# Reading an antibody interface with HicA, mutation by mutation

The target was HicA from Gammaproteobacteria, the toxin of the HicAB toxin–antitoxin pair.

Target sequence: MSKIDKVIQKMRDNPRDWKLDSLEVIAKRFDIQVRKSGGSHAVFMHKDSNIVVTIPAKRPIKAVYIYQFLVLLDDIGA

The binder was an antibody Fv with this starting sequence: VH: EVQLVQSGAEVKKPGASVKVSCKASGYNFTRYPIHWVRQAPGQGLEWIGYIYPYAGDPTYRRKFQGRVTMTADTSTSTVYMELSSLRSEDTAVYYCARDLTISSPFIALGYWGQGTLVTVSS VL: DVQVTQSPSSLSASVGDRVTITCRSSQSITDSDGIKYLSWYLHKPGKAPQLLIYEASNRASGVPDRFSGSGSGTDFTLTISSLQPEDFATYYCQQSYDDILTFGQGTKVEIK

This is the structural model for those sequences.
Amino acid sequence: MSKIDKVIQKMRDNPRDWKLDSLEVIAKRFDIQVRKSGGSHAVFMHKDSNIVVTIPAKRPIKAVYIYQFLVLLDDIGA
Amino acid sequence: EVQLVQSGAEVKKPGASVKVSCKASGYNFTRYPIHWVRQAPGQGLEWIGYIYPYAGDPTYRRKFQGRVTMTADTSTSTVYMELSSLRSEDTAVYYCARDLTISSPFIALGYWGQGTLVTVSS
Amino acid sequence: DVQVTQSPSSLSASVGDRVTITCRSSQSITDSDGIKYLSWYLHKPGKAPQLLIYEASNRASGVPDRFSGSGSGTDFTLTISSLQPEDFATYYCQQSYDDILTFGQGTKVEIK
Repeated sequence: MSKIDKVIQKMRDNPRDWKLDSLEVIAKRFDIQVRKSGGSHAVFMHKDSNIVVTIPAKRPIKAVYIYQFLVLLDDIGA
Repeated sequence: EVQLVQSGAEVKKPGASVKVSCKASGYNFTRYPIHWVRQAPGQGLEWIGYIYPYAGDPTYRRKFQGRVTMTADTSTSTVYMELSSLRSEDTAVYYCARDLTISSPFIALGYWGQGTLVTVSS
Repeated sequence: DVQVTQSPSSLSASVGDRVTITCRSSQSITDSDGIKYLSWYLHKPGKAPQLLIYEASNRASGVPDRFSGSGSGTDFTLTISSLQPEDFATYYCQQSYDDILTFGQGTKVEIK
């Protein structure tokens, strides 16, 4: 189990207190495109999924958005 | 096709509890939140809260905190809403509803169950 | 919680009329990226509510193009360009800012 796989497992176990930066690190590892328009949200998408996840940049990230990010990871097999 | 099928009508006495079920089909059950919305006679729509079946994690509107419990059973693709300490003003049609999309932070309820009438009478 | 108020509470109109319903929120429900946290529903007695418009202006699948939505900030409008007999119903706006949902009080549209 890689270090990133352990981080993802921690996220599945507790979706609270995550930073947008942590999501971006995971996204880079799995070739998830990240678009930040300079506004209030970051958009995560992957070429092999029709799931698009839009996450408010406002801290703290609510658990509902962490669940949506994990749904995207599951869809792409991460 | 997305379908939400609810349990049948209930008649309860004040002080009792009611548990309404909502069976989902036609999509990946854990992917989307399920909301509960009610309408009392002569009243508008009132949101109660939602549960995210991915982790069985509910969020309740403050008014209902302490009286409502939402649970999800992924093996049967079914959400339950239990309302306790019933009063006559809890008489309403209760709907389950699913988010249209998870791709945006706005919440729009795109798919609805048929509704469950709960009558609380003394 | 953000409250939304509809106007009018009820109206009577004839088939073919243009109908406009407004929804005003107690604070802005449009964020800095332009996401608009407002949806519109149609509700008939004995039926489940039906989503008409999401994110202020997008028609849900299967909704006729006589239904349109507009607005931003605190002021939103649902327009029915040519009222049909099947459009008599109660219409609700709904906001979802900060993941809390509230509905307007409803607007009952009656056909003359």

The site on HicA included a helical face running from A63 to D75, with R12 alongside, the stretch from I51 to T54, the loop leading into H41, and K62. The heavy chain covered the helix and reached across to H41, while the light chain met S40, H41, K62 and Y65.

Antibody residues are marked heavy or light, and all others belong to HicA. Numbering is sequential along each chain and follows no antibody scheme. Every structure and every change in binding described here was computed, and none was measured.

## Round 1: heavy I102H

Heavy I102, in CDR-H3, rested against Q68 on the target helix. With histidine in its place, computed binding went down sharply, and the starting design remained the running best.

The variant could not be placed reliably on the target, so there were no new contacts to read. A polar ring may have fitted poorly in a space suited to a branched aliphatic side chain.

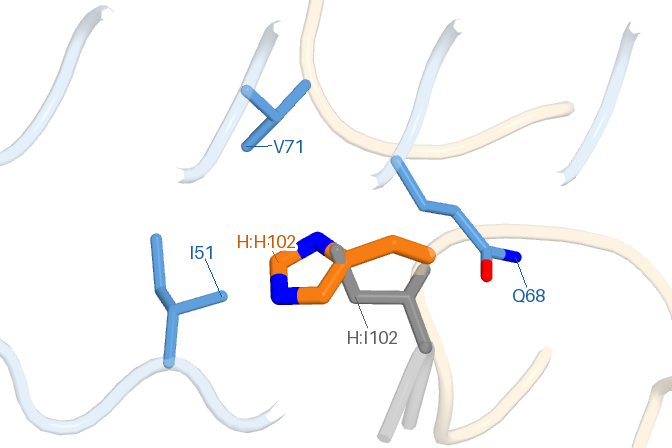
Heavy I102H laid onto the earlier design's pose near I51, Q68 and V71, with the old side chain gray, the new one orange and target residues blue. These views use one predicted model apiece and draw its polar contacts as dashes; the description keeps to bonds found in a majority of the models.

## Round 2: heavy P58T

Heavy P58, in CDR-H2, had no lasting contact with HicA. Changing it to threonine left predicted binding about the same, and the mutation was not kept.

The threonine also stayed off the target, although neighboring heavy D57 lost its hydrogen bond to Y67. Apparently neither that bond nor the proline's backbone restraint mattered much here.

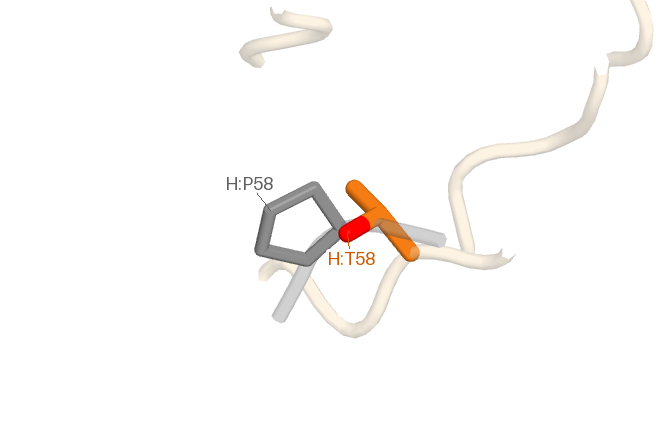
Heavy P58T, with no target residue close enough to be drawn.

## Round 3: heavy R31I

Heavy R31, in CDR-H1, lay across I51 and V71 and formed a salt bridge with D75. Isoleucine here was strongly disfavored by the calculation and was dropped.

No dependable binding mode emerged. Arginine had offered both a hydrocarbon stem for the nonpolar patch and a polar tip for the carboxylate. Isoleucine probably lacked the reach, and it had nothing to offer D75.

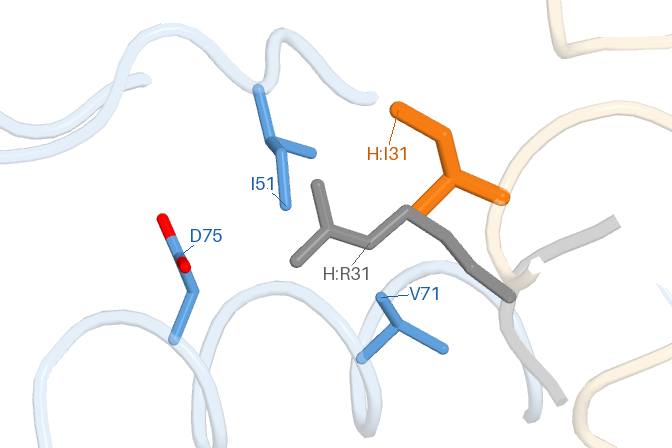
Heavy R31I beside target I51, V71 and D75.

## Round 4: heavy A55I

The methyl group of heavy A55, in CDR-H2, sat against Y67. Enlarging the residue to isoleucine brought a large predicted loss, so alanine stayed.

The complex was too uncertain to interpret in detail. A plausible reading is that the loop lay too close to the target here to accommodate a bulky, branched side chain.

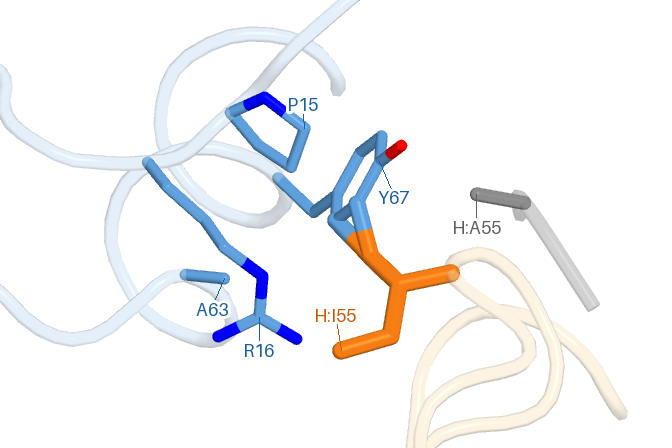
Heavy A55I among target P15, R16, A63 and Y67.

## Round 5: heavy R31Y/Y52F/D57L

Heavy R31 had spanned I51, V71 and D75. In CDR-H2, heavy Y52 had leaned on V64, Y67 and Q68, while heavy D57 paired with R16 and both touched and hydrogen-bonded to Y67. With the three mutations together, the modelled interaction got stronger, and this became the running best.

Heavy Y31 covered I51, V71 and D75, with a hydrogen bond to D75 replacing the salt bridge. Heavy F52 kept the tyrosine's partners. Heavy L57 lay against Y67 without the aspartate's polar links, and heavy S103 lost its hydrogen bond to the V52 backbone. Better nonpolar coverage of the helix may have outweighed those losses, but no single mutation could be credited.

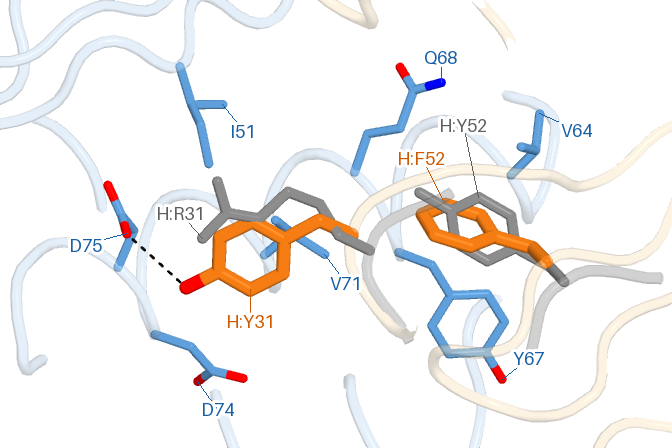
Heavy Y52F and heavy R31Y with target I51, V64, Y67, Q68, V71, D74 and D75.

## Round 6: heavy F52H

Heavy F52, in contact with V64, Y67 and Q68, was changed to histidine. Computed binding was essentially unchanged, and the running best kept phenylalanine.

Heavy H52 stayed against Y67 and hydrogen-bonded to Q68. Heavy S103 regained its bond to the V52 backbone, while heavy P105 lost contact with H41 and light D33 lost its bond to the G38 backbone. The new polar contacts seem to have roughly offset what was given up.

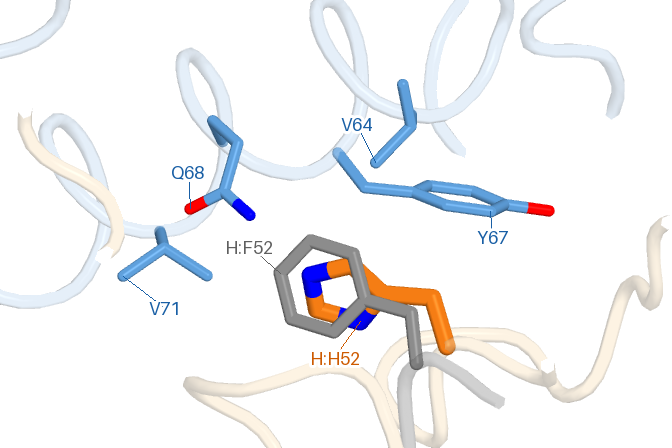
Heavy F52H facing target V64, Y67, Q68 and V71.

## Round 7: heavy P105A

Heavy P105, in CDR-H3, touched H41 and T54 in the running best. Replacing it with alanine produced a predicted gain, and the mutation was carried forward.

Heavy A105 touched only H41, so added contact did not explain the result. Removing the proline ring may have let the loop settle with less strain or crowding.

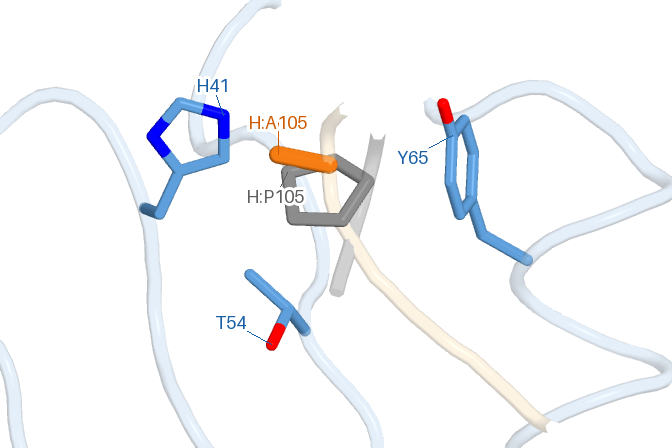
Heavy P105A near target H41, T54 and Y65.

## Round 8: heavy F52L

The ring of heavy F52, still spanning V64, Y67 and Q68, was exchanged for leucine. Predicted binding was weaker, and phenylalanine was retained.

Heavy L52 reached only Y67, and a new backbone hydrogen bond from heavy I102 to Q68 did not make up the difference. Since histidine had been tolerated, a flat ring able to engage both Y67 and Q68 probably mattered more than hydrophobicity alone.

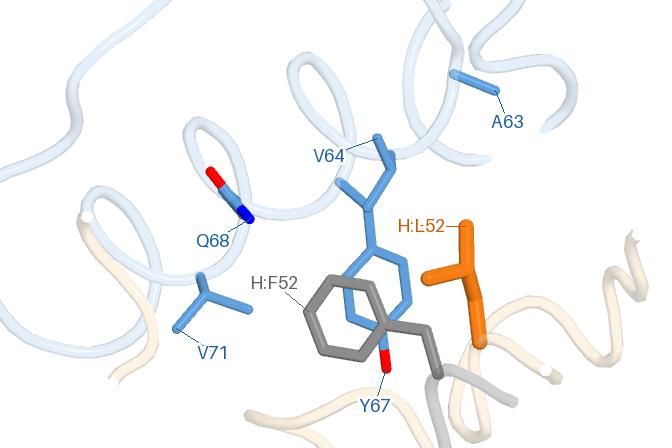
Heavy F52L against target A63, V64, Y67, Q68 and V71.

## Round 9: heavy Y31F with light S32G/D33G

Heavy Y31 had covered I51, V71 and D75 and hydrogen-bonded to D75. In CDR-L1, light S32 only grazed G38 and S40, whereas light D33 hydrogen-bonded to the backbone from G38 through H41 and to the S40 and H41 side chains. The combined mutations weakened the modelled interaction, and none was kept.

Heavy F31 preserved the packing but lost the bond to D75. Light G32 brushed S40, and light G33 retained only a backbone hydrogen bond to it. Elsewhere, heavy F52 gained V71, heavy L57 lost A63 and V64, and light Y37 lost its bond to H41. A carboxylate is well suited to gathering a loop's backbone amides, so removing light D33 was a likely cause, though its effect was not isolated.

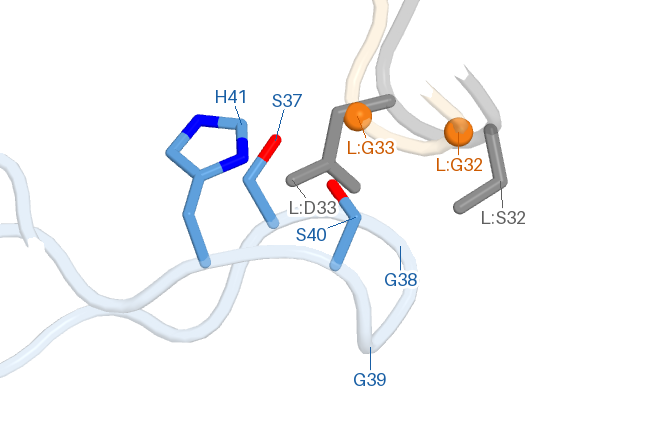
Light S32G/D33G beside target S37, G38, G39, S40 and H41.

## Round 10: heavy I102V

Heavy I102, by now resting on I51, was shortened to valine. Computed binding went up, making this the running best.

Heavy V102 held on to I51 and added a backbone hydrogen bond to Q68, while light D99 lost its packing against Y65. The smaller side chain may have let the backbone approach the helix, which would also fit the poor showing of the larger histidine.

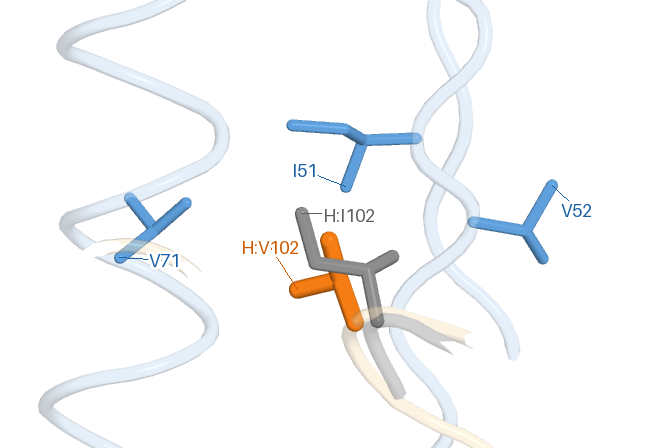
Heavy I102V with target I51, V52 and V71.

## Round 11: heavy A105P/G110A

Heavy A105, which touched H41, was returned to proline, and heavy G110, a CDR-H3 residue with no persistent target contact, became alanine. The pair was disfavored by the calculation and set aside.

Heavy P105 again met H41 and T54, and heavy A110 stayed off the target. Heavy F52 picked up V71, but heavy V102 lost its backbone bond to Q68. Given round 7, the proline was the likelier source of the loss.

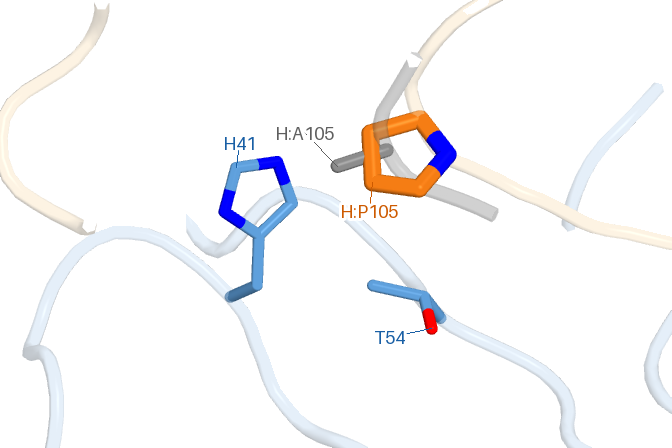
Heavy A105P next to target H41 and T54.

## Round 12: heavy Y54K

Heavy Y54, in CDR-H2, lay over Y67, L70, V71 and D74 and hydrogen-bonded to R12 and D74. With lysine there, predicted binding was far weaker, and the tyrosine stayed.

Heavy K54 formed a salt bridge with D74 but brought its positive charge close to R12 and lost the ring's packing. Contacts also shifted at heavy F52, L57, S103 and A105. Tyrosine probably suited this spot because its neutral hydroxyl could sit between opposite charges while its ring covered nonpolar surface.

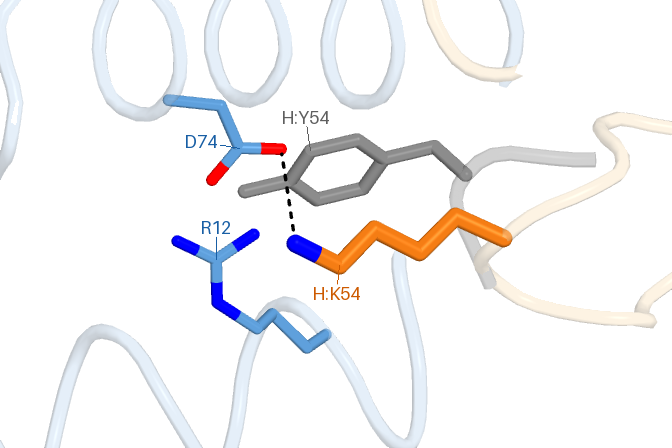
Heavy Y54K near target R12 and D74, with the old binder laid onto the new pose.

## Round 13: light I100T

Light I100, in CDR-L3, made no regular contact with HicA. Its mutation to threonine gave a large predicted loss and was discarded.

The threonine did not engage the target either. Heavy F52 gained V71, but heavy S103 lost its hold on Q68 and its hydrogen bond to the T54 backbone. The effect therefore looked indirect: the isoleucine may have supported CDR-H3 from within the antibody.

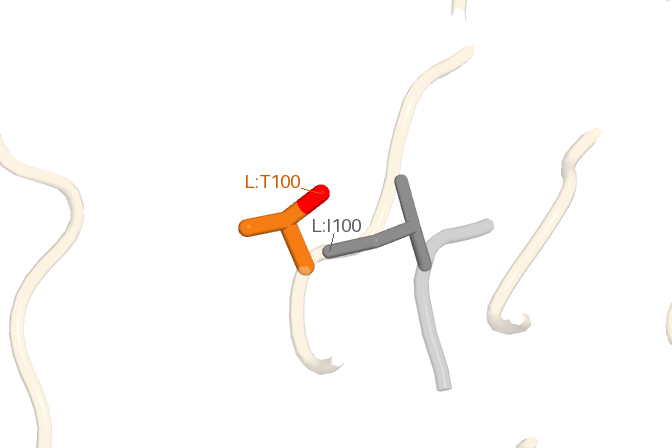
Light I100T, with no target residue near enough to appear.

## Round 14: heavy P33H

Heavy P33, in CDR-H1, had no stable partner on the target and was changed to histidine. The modelled interaction got much weaker, leaving the running best as it was.

Heavy H33 hydrogen-bonded to Q68, while the bond from the heavy V102 backbone to Q68 disappeared. Histidine may have competed for that glutamine or crowded the neighboring loops, and losing the proline may have loosened CDR-H1.

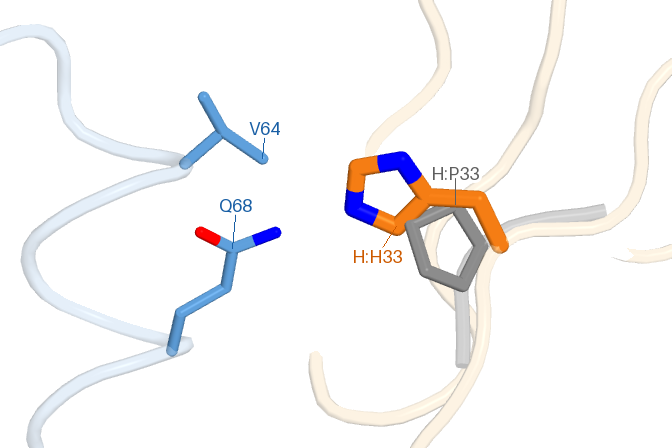
Heavy P33H near target V64 and Q68.

## Round 15: heavy Y31H/V102I

Heavy Y31 had covered I51, V71 and D75 with a hydrogen bond to D75, and heavy V102 had touched I51 while its backbone bonded to Q68. With both mutated, computed binding fell steeply, and neither change was kept.

Heavy H31 reached only V71. Heavy I102 still touched I51 but lacked the backbone bond, and heavy S103 no longer lay against Q68, although light D99 regained its packing with Y65. Undoing round 10 probably explained part of the loss, and its size suggested that histidine was also too short to do the tyrosine's job.

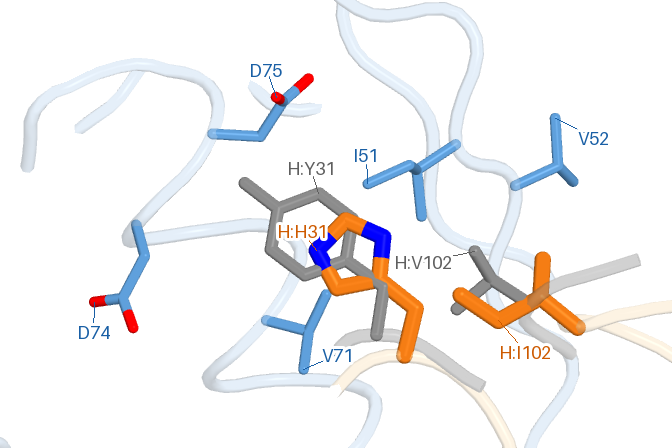
Heavy Y31H/V102I with target I51, V52, V71, D74 and D75.

## Round 16: heavy A105D

Heavy A105, whose methyl group met H41, became aspartate. The calculation strongly disfavored the change, so alanine remained.

The variant had no trustworthy placement on HicA. The position may have been too confined for a carboxylate, which is costly to remove from water without well-placed partners.

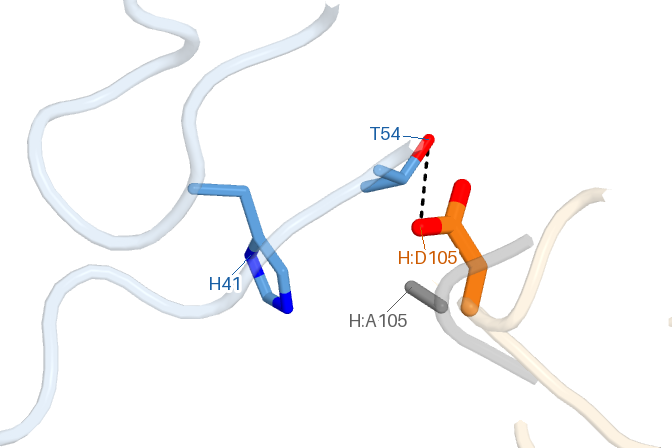
Heavy A105D beside target H41 and T54.

## Round 17: heavy P58T/G110A

Neither heavy P58 in CDR-H2 nor heavy G110 in CDR-H3 was in sustained contact with the target. With threonine and alanine in their places, predicted binding was stronger, and both mutations were kept.

The new residues also stayed off HicA, so contacts did not explain the gain. An effect on loop shape or flexibility was possible. Heavy P58T had been neutral in the starting design, and heavy G110A had appeared only alongside heavy A105P, so neither could be credited alone.

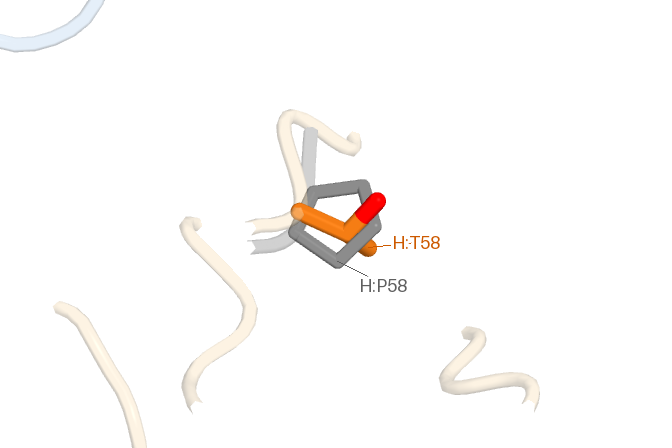
Heavy P58T, with no target residue within drawing distance.

## The overall best design

The design from round 17 was the best overall. It carried heavy R31Y/Y52F/D57L/P58T/I102V/P105A/G110A and an unchanged light chain. Its predicted binding was far stronger than that of the starting design, and its interface was modelled with confidence.

Final sequence: VH: EVQLVQSGAEVKKPGASVKVSCKASGYNFTYYPIHWVRQAPGQGLEWIGYIFPYAGLTTYRRKFQGRVTMTADTSTSTVYMELSSLRSEDTAVYYCARDLTVSSAFIALAYWGQGTLVTVSS VL: DVQVTQSPSSLSASVGDRVTITCRSSQSITDSDGIKYLSWYLHKPGKAPQLLIYEASNRASGVPDRFSGSGSGTDFTLTISSLQPEDFATYYCQQSYDDILTFGQGTKVEIK

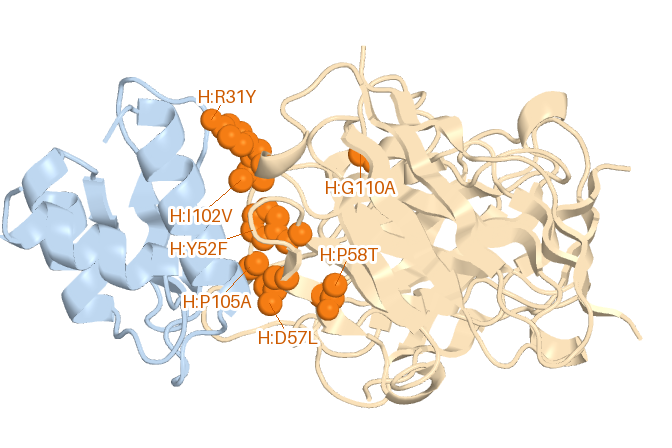
The whole final complex, with the target pale blue, the binder pale orange and the side chains that differ from the start shown as orange spheres.

## What HicA wanted from a binder

Along the target helix, the predictions favored aromatic side chains, with polar tips where charges lay nearby. Heavy 31 called for a residue long enough to cover I51 and V71 and bond to D75, as tyrosine did. Heavy Y54 bridged R12 and D74 while covering the helix. Heavy 52 preferred a ring, with phenylalanine and histidine about equal, and leucine at heavy 57 covered A63, V64 and Y67 as part of a favored combination.

Where the loops approached closely, small residues were favored: alanine at heavy 55 and 105, and valine at heavy 102, beside the heavy S103 hydrogen bonds to T54 and Q68. The light chain supplied the polar edge, with light D33 holding the G38–H41 stretch and light D98 and D99 paired with K62, although those last two were never varied.

The predictions argued against bulk at heavy 55 or 102, proline or aspartate at heavy 105, shorter side chains at heavy 31, and a lysine beside R12. They also favored keeping heavy P33 and light I100, which appeared to support the interface without directly engaging the target.